# Side-chain replacements in a minibinder against dephospho-CoA kinase

A surface built from β-strands and a short loop poses a mixed chemical problem. Nonpolar side chains lie among charged ones, and polar groups that a binder shields from water generally need new partners. The site considered here belongs to dephospho-CoA kinase from Cytophagales, and the binder is a helical protein of 70 residues.

Target sequence: MELLNEIAHISGKSGLFRVLKPTRTGVIVETLDALKQKSVVSGQTRISVLKDISLYLDDHQDSTLPLGDLFQLIHSVCQGSLNIEPKKASDAELFGLLASIVPNYDSDRVYASDIKKILSWYLILVTNTPDMFQTAPAAEEPKAEKVVKAPKAAKEVKEATEEKAAKAPKKAKATK

Starting binder: QSFNRRYEAIQSDPELQKMFNEMVDRVLEWEKNGGYNEKELREMYEKFKKYAEKKGQPEVAELFYDLFLQ

A model of the two together, with the target as the first chain:
């Protein structure tokens, strides 16, 4: 995950940042959002580059799963849409979701707060760096798949459901 | 800390933020493409400094100088 070399979490700040330029007196960063605001953090501020972060695994070798690989696994399961809000989800929902994606994660070292953070970062990355989730050149084929799935299936399901519901009650009332 | 306070002044003024963004973008462009132009950077700095002084925040210009011209 080359993009995660330059994306970081900054201690005391919410969200993610792109690291633009280390300097002698500080680090120039940019918010990873629509505003793309450039700022400077002091050299004393803790900056955690996402490439260097990993999830603990519960295996005999005390292994870890790099965060970039974890985001790819989350995307393969969730497709950019979480069924829960990370900041409002219960601990059970957070642990259940992570276990469904990484069944062998280390439940003794991974806390609910870590999972909230990881899921929140995933949503930021899906919105602002979608290219990291696509490896196909030019990404030219997503249009055909979207058109086939989204608009036609939704309309046909709605019309069929409404017709059955509207017509069924008339016959039920005829039974006395 | 004095460093963070000066930077907060840039964030509180949309024009300072815009000028800062432009100068950073120009420096990054030069690092990527080669062709560093110190004369252009110093001209951008002088505009930034003049605006910051007009707003009563001359210390903000020192931050830019320390980041890019030292």
């Amino acid at each position: 995950m080359e993009l995660l070399n330059e994306i970081a979490h900054i201690s005391g700040k919410s969200g993610l940042f792109r690291v633009l330029k280390p300097t002698r007196t500080g680090v120039i960063v940019e918010t990873l959002d629509a505003l793309k605001q450039k700022s400077v953090v002091s050299g004393q501020t803790r900056i955690s580059v996402l490439k260097d972060i990993s999830l603990y695994l519960d295996d005999h070798q005390d292994s870890t799963l790099p965060l970039g690989d974890l985001f790819q696994l989350i995307h393969s399961v969730c497709q950019g849409s979480l069924n829960i809000e990370p900041k409002k989800a219960s601990d059970a929902e957070l642990f259940g979701l992570l276990a469904s994606i990484v069944p062998n994660y280390d439940s003794d070292r991974v806390y609910a707060s870590d999972i909230k953070k990881i899921l929140s970062w995933y949503l930021i990355l899906v919105t602002n760096t979608p290219d990291m989730f696509q490896t196909a050149p030019a990404a030219e084929e997503p249009k055909a798949e979207k058109v086939v799935k989204a608009p036609k299936a939704a309309k046909e399901v709605k019309e069929a459901t409404e017709e059955k519901a509207a017509k069924a009650p008339k016959k039920a009332k005829a039974t006395k | 800390q004095s460093f963070n306070r000066r930077y907060e002044a840039i964030q509180s003024d949309p024009e300072l933020q815009k000028m800062f963004n432009e100068m950073v973008d120009r420096v990054l462009e030069w690092e990527k493409n080669g062709g560093y132009n110190e004369k252009e950077l110093r001209e951008m700095y002088e505009k930034f400094k003049k605006y910051a002084e007009k707003k009563g925040q001359p210390e903000v210009a020192e931050l830019f100088y320390d980041l890019f011209l030292q």

All structures and outcomes described here come from computation, and no affinity has been measured. Each variant is compared with the parent, the best design up to that point. The starting binder has no reliably predicted position on the target.

## 1. N21Q

N21Q lengthens an amide side chain in helix 2 of the binder; the parent's uncertain placement leaves the contacts of Asn21 unknown. Computed binding goes up, and the variant becomes the parent. Gln21 only grazes target Lys38, too little contact to explain the gain.

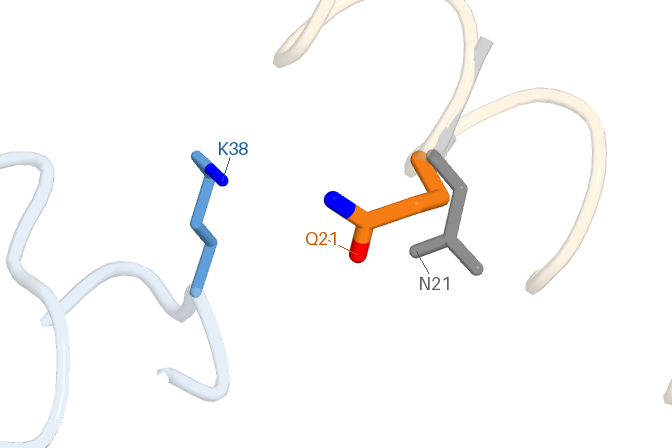
N21Q beside target Lys38, with the old binder laid onto the new pose; the old side chain is gray, the new one orange and target residues blue. These views use one predicted model apiece and draw its polar contacts as dashes; the discussion ignores those that don't recur across predictions.

## 2. N37S+K47D+D66Y

Binder Asn37, in a loop, and Lys47, in helix 3, make no persistent target contact. Asp66, in helix 4, rests against target Thr25 and hydrogen-bonds to it through the backbone. The combination is predicted to be strongly deleterious, and no dependable pose remains. A bulky tyrosine may fit poorly against the target loop, but the charge reversal at position 47 or the loop replacement could also be responsible.

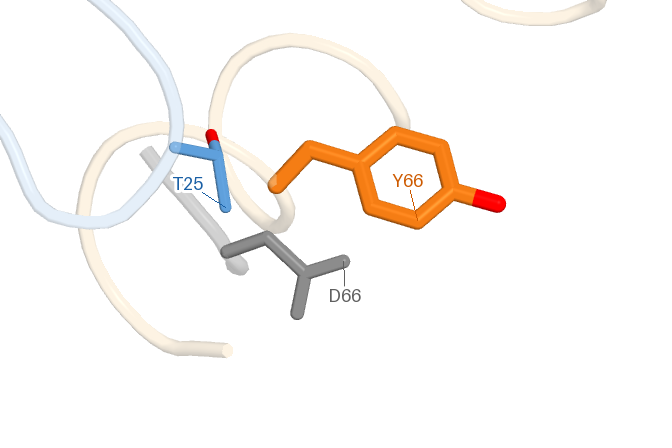
D66Y and target Thr25.

## 3. L28Y+E31D+L67Q

Binder Leu28, in helix 2, lies against target Leu20, Ile28 and Lys38, while nearby Glu31 forms a salt bridge with target Lys21. Binder Leu67, in helix 4, contacts target Val40. Computed binding falls sharply, and the binder can no longer be placed with confidence. Exchanging two leucines for side chains with polar groups plausibly spoils the hydrophobic contact, although the three effects cannot be separated.

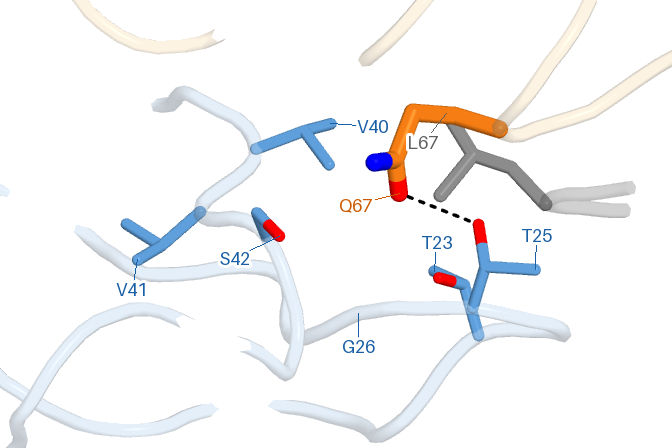
L67Q with target Thr23, Thr25, Gly26 and Val40 to Ser42.

## 4. V24I

Binder Val24, in helix 2, touches target Ile28 and Lys38, and V24I adds one carbon. The replacement is expected to enhance affinity and is carried forward. Ile24 keeps both contacts and reaches target Ser39 and Val40, probably filling space that valine leaves empty. Elsewhere, binder Val27 meets target Ile28, binder Glu31 settles against target Lys21, and binder Leu67 gains a backbone hydrogen bond to target Thr23. Binder Asp66 loses its packing against target Thr25.

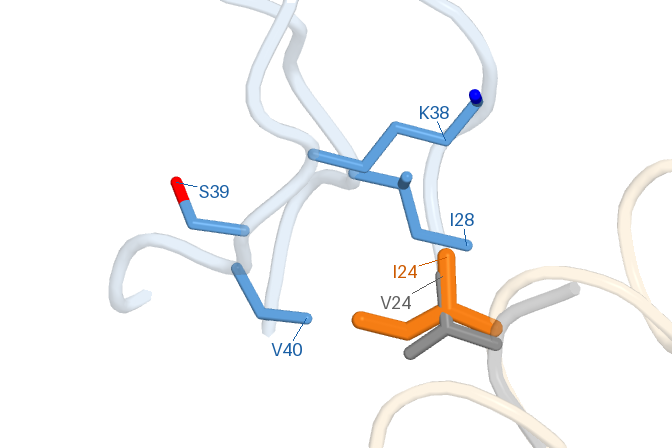
V24I with target Ile28, Lys38, Ser39 and Val40.

## 5. Y7F

Binder Tyr7, in helix 1, hydrogen-bonds to the backbone of target Val40. Y7F keeps the ring and removes its hydroxyl. This is predicted to impair binding severely, leaving no reliable pose. The hydroxyl probably anchors the helix by satisfying a polar group on the target strand, which phenylalanine cannot do.

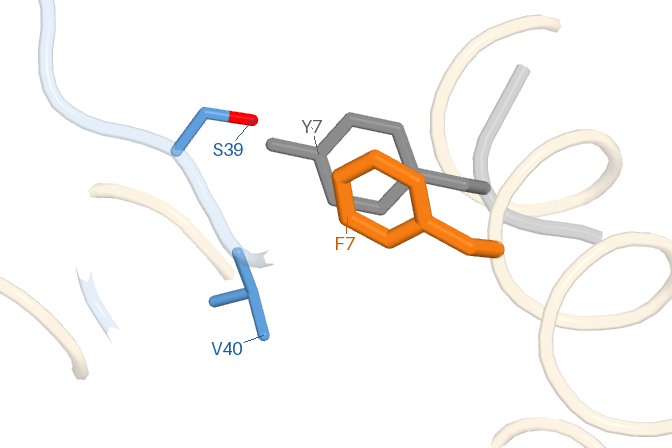
Y7F with target Ser39 and Val40.

## 6. Q70R

The binder's terminal residue, Gln70, lies against target Arg24 and hydrogen-bonds to it. Q70R is predicted to be neutral, so the parent stays. Arg70 makes only marginal contact with that like-charged residue. Binder Leu67 gains contact with target Thr25 but loses its bond to Thr23, and binder Ile24 and Val27 leave target Ile28. The terminal hydrogen bond appears dispensable.

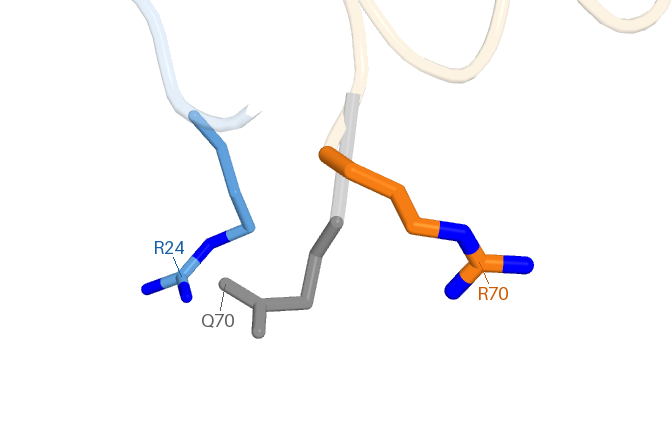
Q70R and target Arg24.

## 7. L69F

Binder Leu69, in the terminal loop, makes a backbone hydrogen bond to target Arg24. With phenylalanine here, computed binding goes up, giving a new parent. The bond persists, and the ring adds no target contact. Binder Phe3 now meets target Val40, whereas binder Leu67 loses a backbone bond to target Arg24 and binder Phe68 leaves target Thr23. The benefit may be indirect, through a small adjustment of the binder's fit.

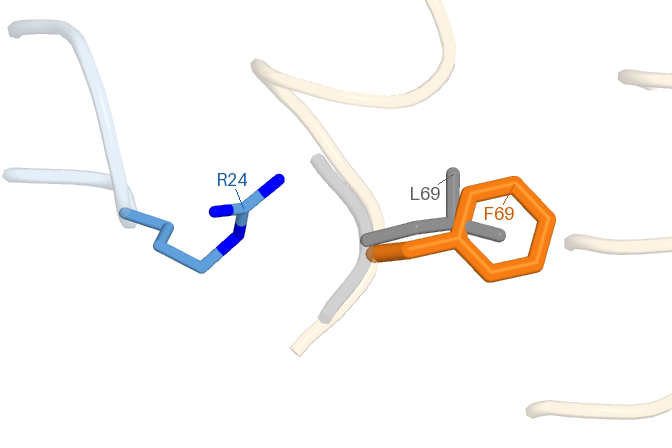
L69F and target Arg24.

## 8. L16M

Binder Leu16, in helix 2, has no lasting contact with the target, and L16M substitutes a more flexible, unbranched side chain. The variant is expected to reduce affinity greatly. Met16 also stays clear of the target, yet binder Ile24 loses target Ile28 and Ser39, and binder Asp66 loses a backbone bond to target Arg24. Leucine may support the helix packing that positions these residues.

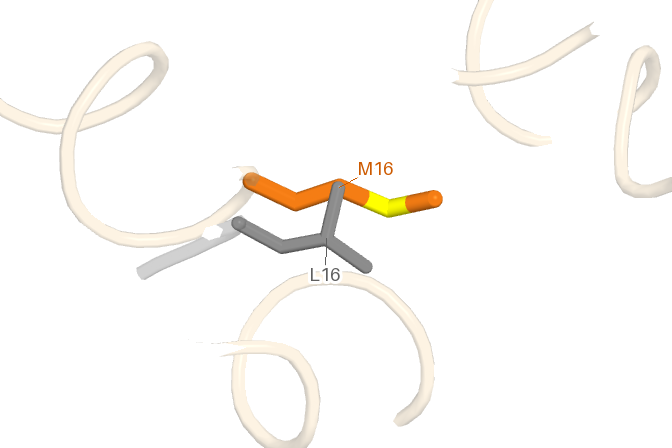
L16M, with no target residue near enough to draw.

## 9. Y7F

Y7F recurs in a parent that now carries Phe69, with binder Tyr7 still bonded to the backbone of target Val40. Computed binding drops steeply, and the pose again becomes uncertain. The same result in two parents strengthens the inference that the hydroxyl is an anchor.

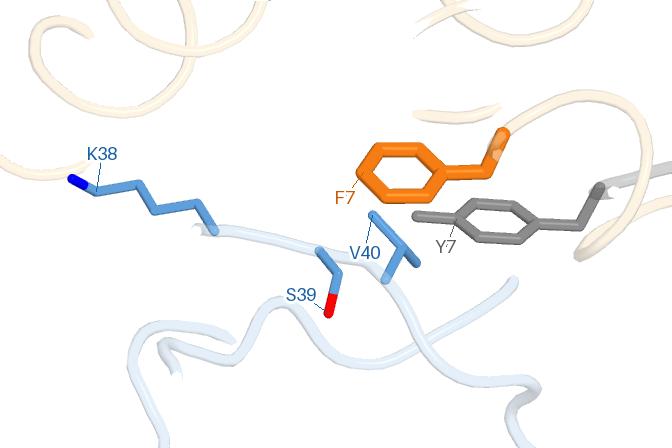
Y7F with target Lys38, Ser39 and Val40.

## 10. V27M

Binder Val27, in helix 2, sits against target Lys21. Its replacement by methionine is predicted to be deleterious. Met27 merely brushes target Lys21 and Ile28. Compact valine probably fits the hydrocarbon stem of the lysine better than a long, mobile chain does.

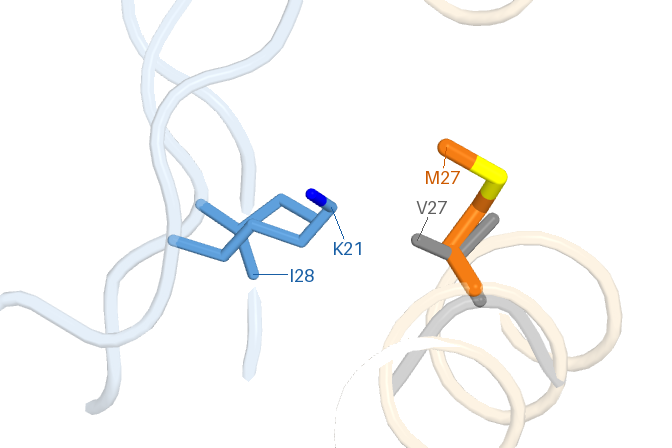
V27M with target Lys21 and Ile28.

## 11. F3I+Y7H+I24A

Binder Phe3, in helix 1, covers target Val40, Val41 and Ser42, and Tyr7 bonds to the backbone of that strand. Binder Ile24 touches target Ile28 and Lys38 to Val40. Together, the replacements are predicted to impair binding greatly, and no convincing pose is found. All three side chains shrink, which probably removes packing and puts the hydrogen bond out of reach, but their individual shares are unknown.

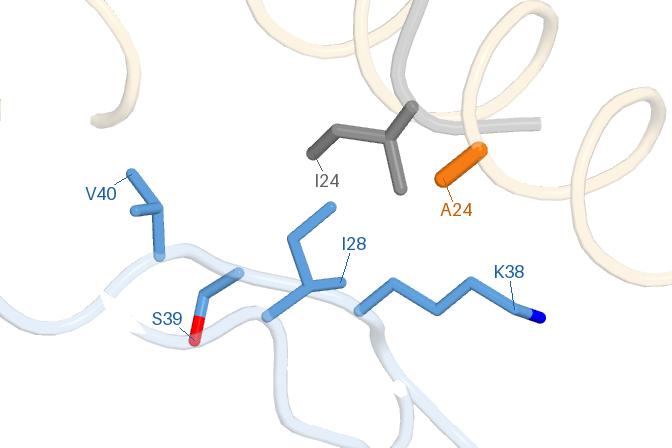
I24A with target Ile28, Lys38, Ser39 and Val40.

## 12. Y65K

Binder Tyr65, in helix 4, makes only glancing contact with target Arg24. On replacement by lysine, computed binding goes down. Lys65 touches the arginine just as lightly, so the contacts offer no explanation. Repulsion between positive charges and loss of aromatic packing within the binder are both possible.

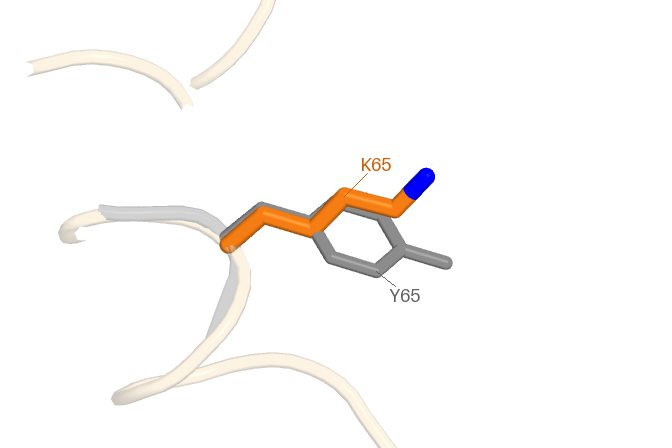
Y65K, with the old binder laid onto the new pose and no target residue near enough to draw.

## 13. R5E+K50A+L67F

Binder Arg5, in helix 1, and Lys50, in helix 3, have no regular target partners. Binder Leu67 touches target Val40 and makes a backbone bond to target Thr23. The combination is predicted to be beneficial, and all three replacements enter the parent.

Phe67 keeps both interactions and also packs against target Thr23, Gly26, Val27 and Ile28. Binder Tyr7 gains packing against target Ser39 and Val40, while binder Ile24 loses target Ser39. The broader aromatic contact is an attractive explanation, but it is not isolated. Although Glu5 and Ala50 stay off the interface, they make the binder more negative, which could suit this basic site.

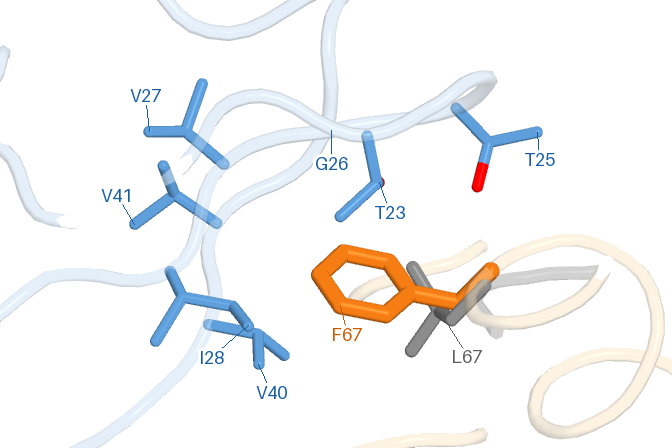
L67F with target Thr23, Thr25 to Ile28, Val40 and Val41.

## 14. E8A

Binder Glu8 follows Tyr7 in helix 1 but has no steady target partner. E8A leaves computed binding essentially unchanged and is not retained. Ala8 likewise makes no lasting contact, suggesting that this carboxylate contributes little.

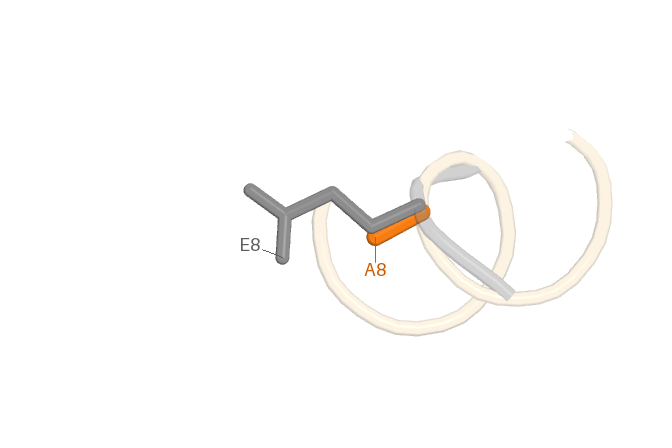
E8A, with no target residue within drawing range.

## 15. K47R

K47R preserves the positive charge at a helix 3 position where the binder does not engage the target. The replacement is predicted to be neutral, and the parent stands. Arg47 also remains off the interface. Tolerance of this conservative exchange does not reveal whether the earlier K47D was harmful.

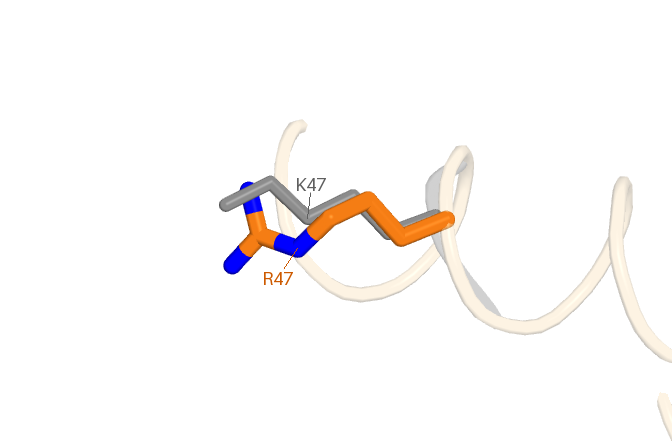
K47R, with no target residue close enough to show.

## 16. L16M

L16M returns in the parent containing Phe67, where binder Leu16 still lacks a steady target contact. It is expected to reduce affinity, though less severely than before. Met16 gains no target partner; binder Leu28 picks up target Lys21, and binder Asp66 loses its backbone bond to target Thr25. Both L16M variants thus disturb distant contacts, consistent with a structural role for leucine.

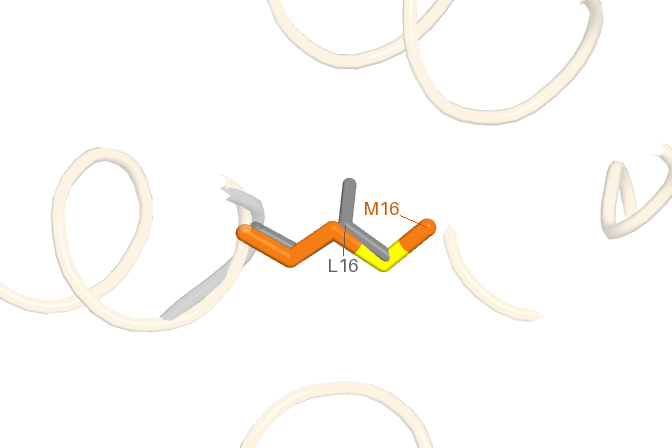
L16M, shown without target residues because none is near enough.

## 17. E31D

Binder Glu31 packs against target Lys21 and forms a salt bridge with it, and E31D shortens the side chain by one carbon. Computed binding holds about level, so glutamate stays. Asp31 preserves both interactions, perhaps because the flexible lysine accommodates either length. This points toward the other two replacements as the cause of the loss in variant 3, although that parent differed.

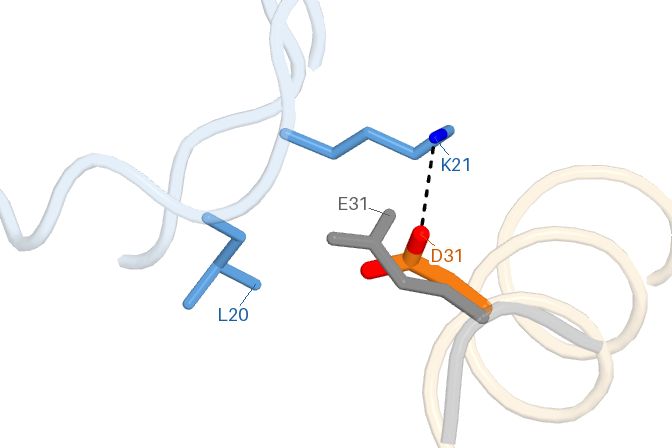
E31D with target Leu20 and Lys21.

## What the target favors

The best design is variant 13, which carries R5E+N21Q+V24I+K50A+L67F+L69F. Its predicted binding is far better than that of the starting binder, and its interface is modelled with confidence.

Final binder: QSFNERYEAIQSDPELQKMFQEMIDRVLEWEKNGGYNEKELREMYEKFKAYAEKKGQPEVAELFYDFFFQ

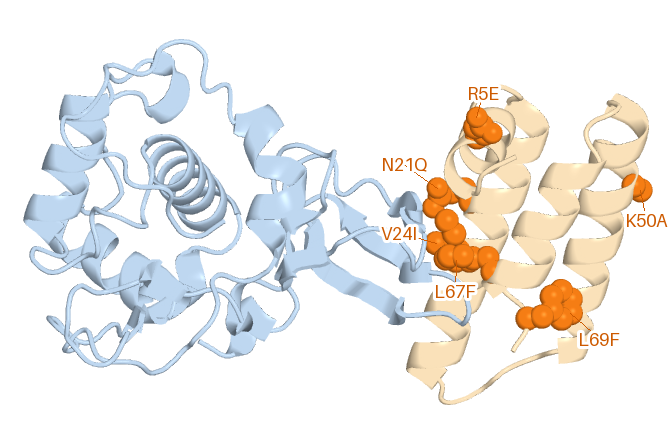
The final complex, with the target pale blue, the binder pale orange and side chains that differ from the start as orange spheres.

The predictions favor hydrophobic coverage of the target strands around Ile28 and Val40. The binder supplies this with aromatic residues at positions 3, 20 and 67, isoleucine at 24 and leucine at 28. Of these, only Ile24 is supported by a single replacement; the rest are inferred from contacts or combined changes.

Polar anchors border this patch. The clearest preference is for binder Tyr7, whose hydroxyl is modelled to engage the backbone of target Val40. Target Lys21 is suited by a compact valine at binder position 27 and either acidic residue at 31. The target loop from Thr23 to Thr25 makes backbone hydrogen bonds with binder Asp66, Phe67 and Phe69, and Asp66 adds a salt bridge to target Arg24. Gln21 and Phe69 of the binder are both favored, although their side-chain contacts do not show why.

The predictions argue against removing the binder's Tyr7 hydroxyl, placing methionine at 16 or 27, or placing lysine at 65. They also disfavor making several of the hydrophobic contact residues smaller or more polar at once.